The target is a DUF6482 family protein from Marinobacter.

Target sequence: MRITLEELRQAANVTIERVDILSLEGQRYMATLYMGGRGQVLSDDHGQTLLFRSSWEIKDTLAVFEPQRLVIIHPSAYNEMIGMDPAPVPPLSIDLQRRKS

Starting minibinder: SYLMRMKSLFKIAVDKGSKKALKEIAAIIKNPEVSDDAILKFFDYLNLNYPGEKKVIELLIKYVNQ

Computed backbone of the complex, before any changes:
Amino acid sequence: MRITLEELRQAANVTIERVDILSLEGQRYMATLYMGGRGQVLSDDHGQTLLFRSSWEIKDTLAVFEPQRLVIIHPSAYNEMIGMDPAPVPPLSIDLQRRKS
Amino acid sequence: SYLMRMKSLFKIAVDKGSKKALKEIAAIIKNPEVSDDAILKFFDYLNLNYPGEKKVIELLIKYVNQ
């Protein structure tokens, strides 16, 4: 499902457990927020995915909500090659929080 | 800075096919003294400047997760 920044600001007791930062074609980035174990795509007020020019911009924008984990998700070249296969290879990821422990 | 070191090492990795350079970047990323900002800016830099090097980036990510 989807959530907006305004909805996040209005929510009481929001805990963002994880942010998945996905890089897209054309130097565009999107965020999926995990709250209560459910993923919600960060969106504008028109129901469209909010696109950023950098992953750092996503981190800065969400910093006020103090997300517990940031995960970089990098789409695989293999997934692009298997576009004809309905079962894509999982994307490669780096959990920024885990490297600190 | 760690960001500039990672950029320089990645150029070496691409230019010379150096797995050692990628492993050095992975060690930097695993170092807890390296900020999240530096790591995010590094991958943003790769996506902008090396869009055709997806396989090298994938190999780097695999080394980070070892």

All structures and binding effects here are computed predictions, not measurements.

Can the binder take Ile29→Val/Ile39→Val/Leu40→Lys without losing affinity? No, predicted affinity drops sharply, and no reliable pose emerges. In the starting design, the binder's Leu40 sits on helix 3 and nestles against target Trp56, Lys59, Ile72 and Leu96. Lysine would bring a charge into that largely greasy pocket, a plausible cause, though both isoleucines shrink too.

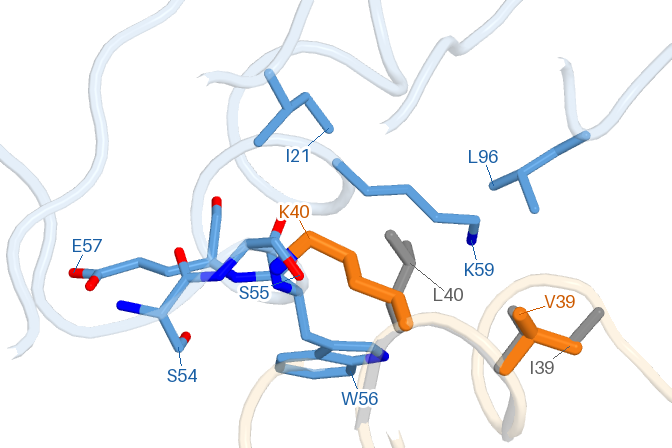
Leu40→Lys and Ile39→Val overlaid on the starting pose near target Trp56, Lys59 and Leu96, with old side chains gray, new ones orange and target residues blue. Dashes in these pictures mark polar contacts in a single prediction; some don't hold up in repeat predictions, and the text doesn't count them.

Is Lys30→Leu/Lys41→Glu/Val64→Thr positive, negative or neutral for affinity? Strongly negative, by prediction. The binder's Lys41 rests on target Trp56, but glutamate finds no lasting partner, and polar Thr64 only grazes target Ile94, where valine packed. Binder Leu40 also slips off Trp56, so lost hydrophobic contact may be to blame.

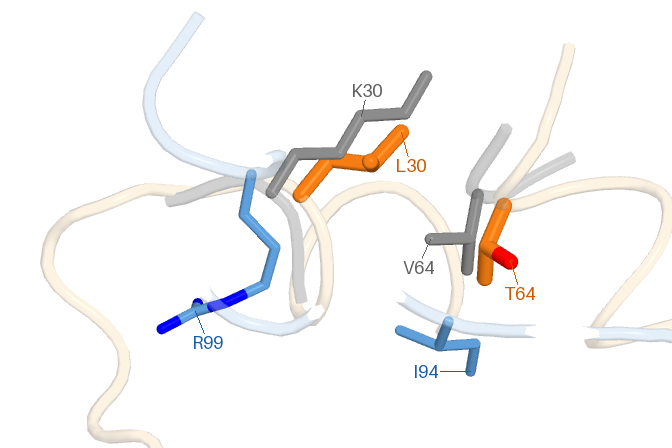
Val64→Thr and Lys30→Leu, with target Ile94 and Arg99.

Which way does binding move with Asp37→Met/Ile57→Leu/Lys62→Arg? Downward, in the model. Methionine still touches target Trp56 but cannot reproduce the aspartate's hydrogen bond to it or its salt bridge with target Lys59. On the binder's helix 4, Leu57 keeps contact with target His74, while Arg62 lets go of target Leu92.

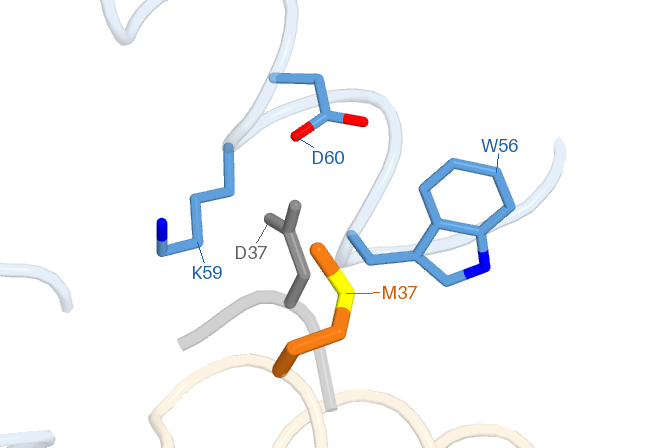
Asp37→Met, with target Trp56, Lys59 and Asp60.

True or false: Ile39→Gly/Leu40→Lys/Asn47→Phe binds about as well as the current lead, still the starting design? False; it is predicted to bind far worse, with no convincing pose. Lysine again lands in a hydrophobic pocket, while glycine removes the side chain touching target Leu96 and may loosen helix 3. Phenylalanine's own effect cannot be separated out.

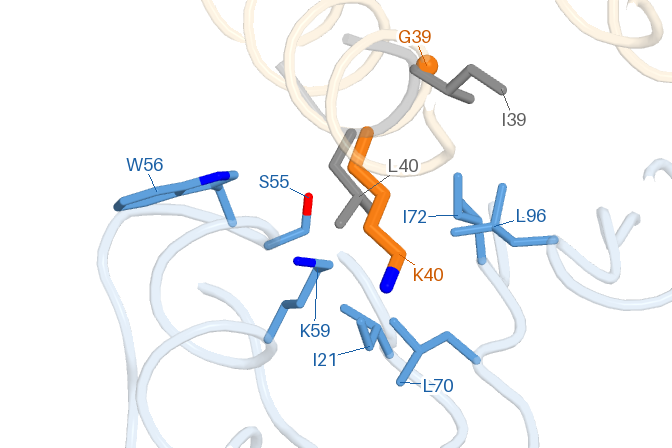
Leu40→Lys and Ile39→Gly overlaid on the starting pose, with target Trp56, Ile72 and Leu96.

How does Asn47→Tyr/Lys54→Ser/Val64→Ile compare with the current lead? It comes out ahead in predicted affinity, and all three swaps carry forward. The binder's Asn47 hydrogen-bonded to target Gln27 and Tyr29; tyrosine instead lies against target Ser23, His74 and Pro75 and hydrogen-bonds to His74. Binder Ser54 trades salt bridges with target Glu25 and Glu80 for its own bond to His74, and Ile64 stays on target Ile94. A closer fit around the histidine may explain the gain.

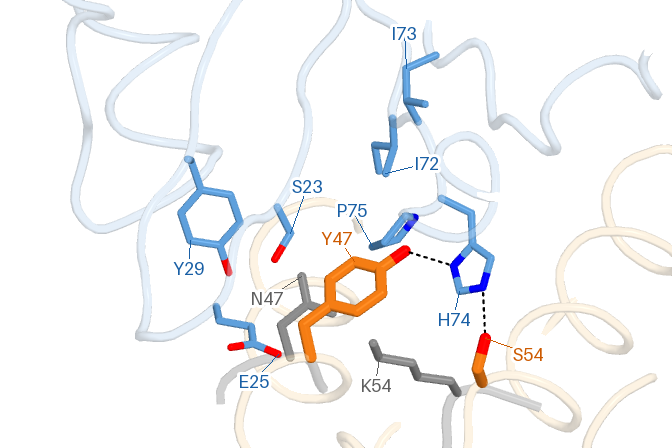
Asn47→Tyr and Lys54→Ser, with target Ser23, Glu25, His74 and Pro75.

Suppose the new lead carries Ile29→Trp/Lys41→Trp/Asp44→Asn: what happens to affinity? It is expected to be much lower, and the pose becomes uncertain. The binder's Asp44 hydrogen-bonds to target Tyr29 and to both the side chain and backbone of target Ser55. Neutral asparagine may serve that network poorly, though the bulky tryptophans could also interfere.

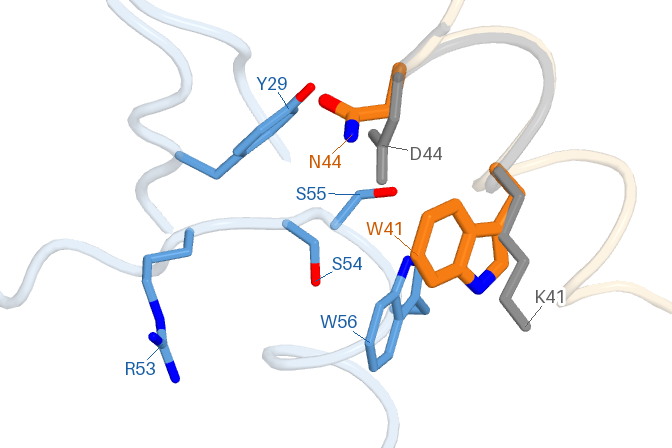
Asp44→Asn and Lys41→Trp overlaid on the lead's pose, with target Tyr29, Ser55 and Trp56.

Is Tyr47→Gln/Ser54→Gln/Ile64→Leu tolerated? No, computed affinity falls steeply, leaving no dependable pose. Both binder side chains that hydrogen-bond to target His74 change together. Glutamine can form such bonds, but it lacks tyrosine's flat ring and is much longer than serine, so the geometry probably suffers.

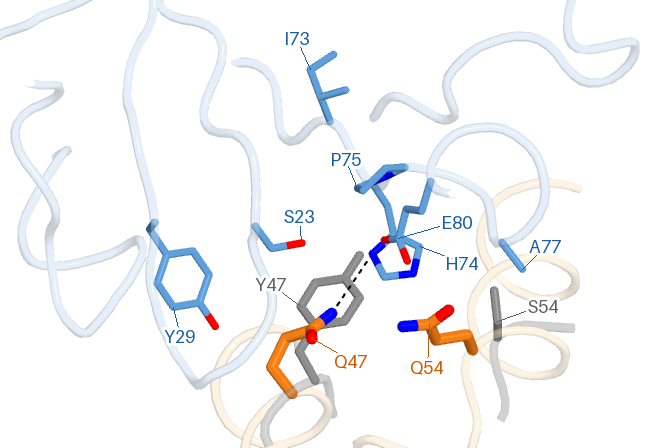
Tyr47→Gln and Ser54→Gln, with target Ser23, His74 and Pro75.

Would you rate Asn31→Asp/Glu58→Ser/Asn65→Asp as helpful, harmful or neutral? Very harmful to predicted binding, with no settled pose. The binder's Glu58 lies along target His74 and Leu92, a reach serine likely cannot match. Its Asn65 hydrogen-bonds to target Arg98 and the backbone of target Ser93, and aspartate's side chain cannot donate a hydrogen bond as asparagine's does.

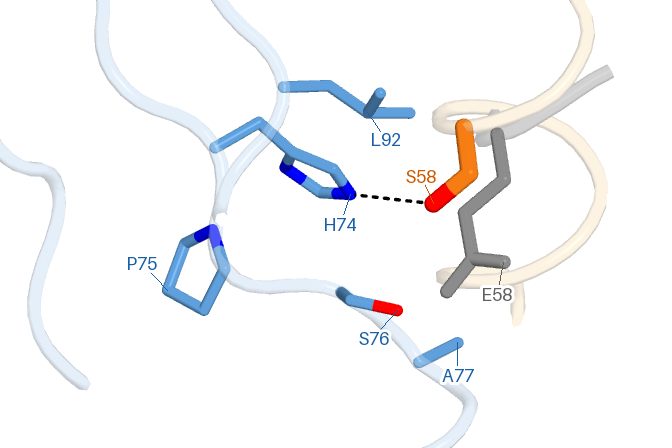
Glu58→Ser, with target His74, Ser76 and Leu92.

Does binding rise or fall with Leu40→Ile/Phe43→Tyr/Leu48→Val? It falls a long way in the prediction, and the model cannot place the binder reliably. Isoleucine and valine branch close to the backbone, which may suit helix 3 less well. Tyrosine adds a hydroxyl where the binder's Phe43 meets the nonpolar Ile72 and Ile94 of the target.

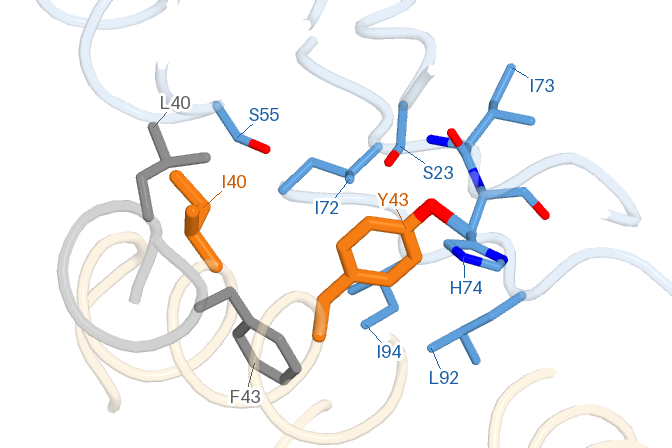
Leu40→Ile and Phe43→Tyr, with target Ser55, Ile72 and Ile94.

Is it true that Ser35→Glu/Ile61→Val/Ile64→Phe binds about like the current lead? No, modelled binding is far weaker. The binder's Ile61 spans target His74, Leu92 and Ile94, and the shorter valine loses the histidine. Binder Phe64 still meets Ile94, and position 35 had little contact to lose. These modest changes don't fully explain the drop.

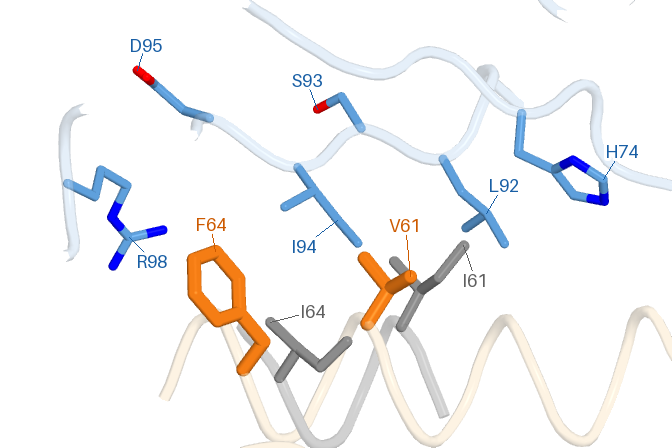
Ile61→Val and Ile64→Phe, with target His74, Leu92 and Ile94.

Where does Val34→Leu/Leu48→Glu/Lys62→Glu stand against the current lead? It is predicted to bind better, and becomes the lead with all three swaps. The binder's Glu48 touches target Gln27 as leucine did, Leu34 loses a backbone hydrogen bond to target Arg99, and Glu62 only brushes target Leu92. The contacts don't account for the improvement.

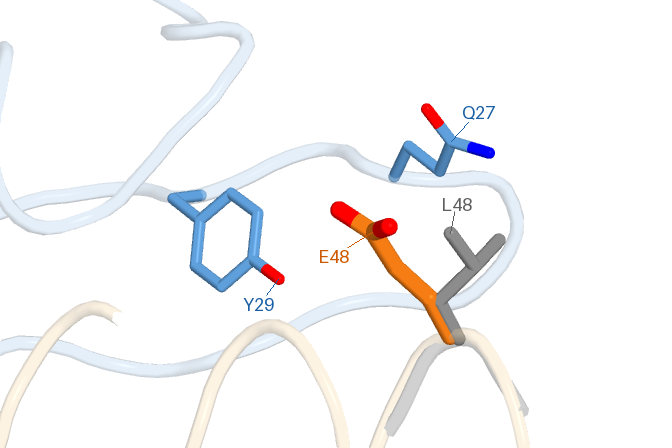
Leu48→Glu, with target Gln27 and Tyr29.

Imagine adding Asp44→Asn/Tyr47→Trp/Ile61→Lys to this lead: how would affinity compare? The prediction is much lower, without a credible pose. The binder loses the charge in its hydrogen-bond network with target Tyr29 and Ser55, puts a larger ring beside target His74, and brings lysine to target Leu92 and Ile94. Any of these could be responsible.

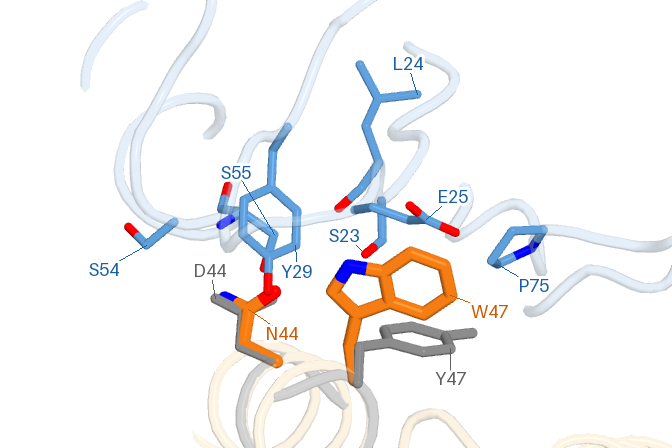
Tyr47→Trp and Asp44→Asn overlaid on the lead's pose, with target Ser23, Tyr29, Ser55 and Pro75.

Does affinity survive Lys30→Glu/Asp36→Glu/Ile61→Met? No, the model shows a large loss. The binder's Met61 reaches toward target Val89 and Pro91 but leaves target Ile94, as does binder Phe43. Although binder Glu36 now touches Ile94, it is probably a poor substitute for that hydrophobic cover.

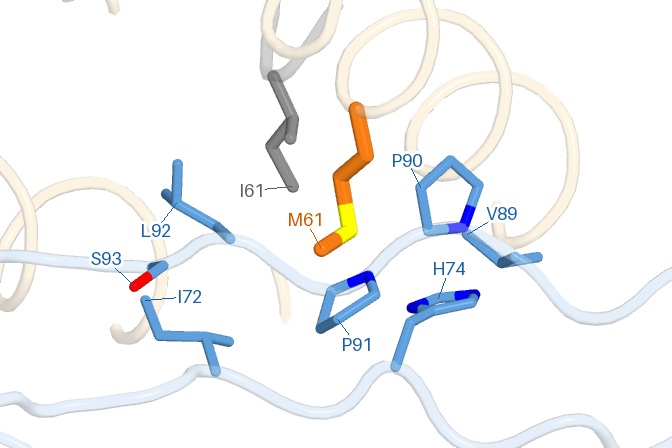
Ile61→Met, with target His74, Val89, Pro91 and Leu92.

Is Ile39→Met/Tyr47→Met/Glu48→Asn a plus, a minus or neither? A big minus for predicted affinity, with no trustworthy pose. Methionine has neither the ring nor the hydroxyl that the binder's Tyr47 offers target His74. The other swaps alter side chains touching target Leu96 and Gln27, so the blame may be shared.

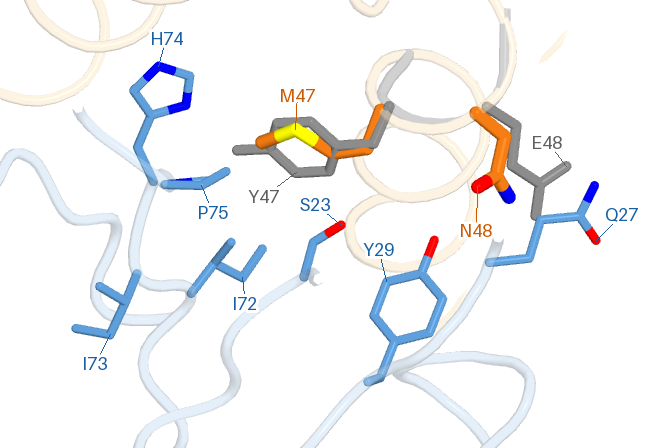
Tyr47→Met and Glu48→Asn overlaid on the lead's pose, with target Gln27, His74 and Pro75.

In which direction does Pro32→Asn/Phe43→Ile/Glu48→Leu push binding? Sharply down, as computed, and the pose is unresolved. The binder's Pro32 has no lasting target contact, and Leu48 worked in earlier leads. That points suspicion at Ile43, which may be too short to bridge target Ile72 and Ile94.

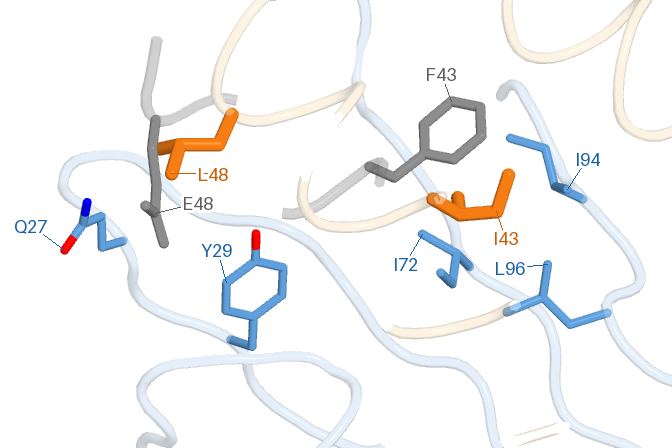
Phe43→Ile and Glu48→Leu, with target Gln27, Ile72 and Ile94.

True or false: Asp36→Phe/Lys41→Tyr/Tyr47→Ser roughly matches the current lead? False; expected binding is far weaker, with no clear pose. Serine keeps a hydroxyl but probably cannot fill tyrosine's space against target His74 and Pro75. The new rings might also crowd target Leu96 and Trp56.

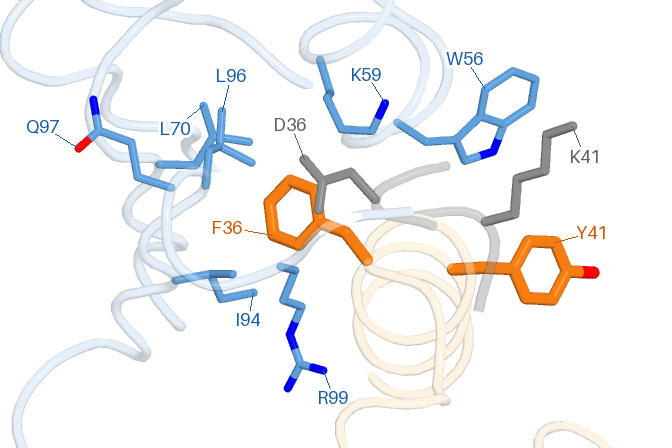
Asp36→Phe and Lys41→Tyr, with target Trp56 and Leu96.

The best design overall carries Val34→Leu/Asn47→Tyr/Leu48→Glu/Lys54→Ser/Lys62→Glu/Val64→Ile. It is predicted to bind far better than the start, with a confidently modelled interface.

Final minibinder: SYLMRMKSLFKIAVDKGSKKALKEIAAIIKNPELSDDAILKFFDYLYENYPGESKVIELLIEYINQ

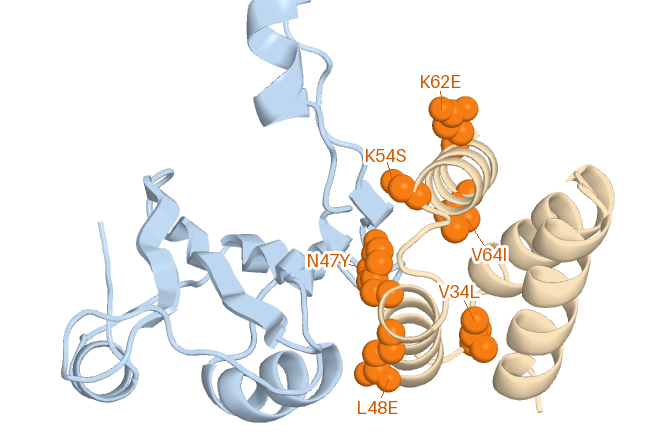
The final complex, with the target pale blue, the binder pale orange and side chains that differ from the start as orange spheres.

So what does this target want? Swaps always came in groups, so preferences at single positions are inferences. The predictions favor a hydrophobic core on binder helices 3 and 4: Leu40 among target Trp56, Ile72 and Leu96, Ile39 on Leu96, Phe43 across Ile72 and Ile94, and Ile61 and Ile64 along the target's Leu92–Ile94 stretch.

Around that core, they favor binder Asp44 bonding to target Tyr29 and Ser55, Asp37 pairing with target Lys59, Lys41 resting on target Trp56, and Asn65 meeting the backbone of target Ser93. Target His74 appears best served by the binder's Tyr47 and small, polar Ser54, with Ile57 and Glu58 alongside.

The predictions argue against lysine at binder positions 40 and 61, neutralizing Asp37 or Asp44, and giving up Tyr47. Even conservative core swaps turn up in much weaker variants, suggesting that side-chain shape matters here as well as hydrophobicity.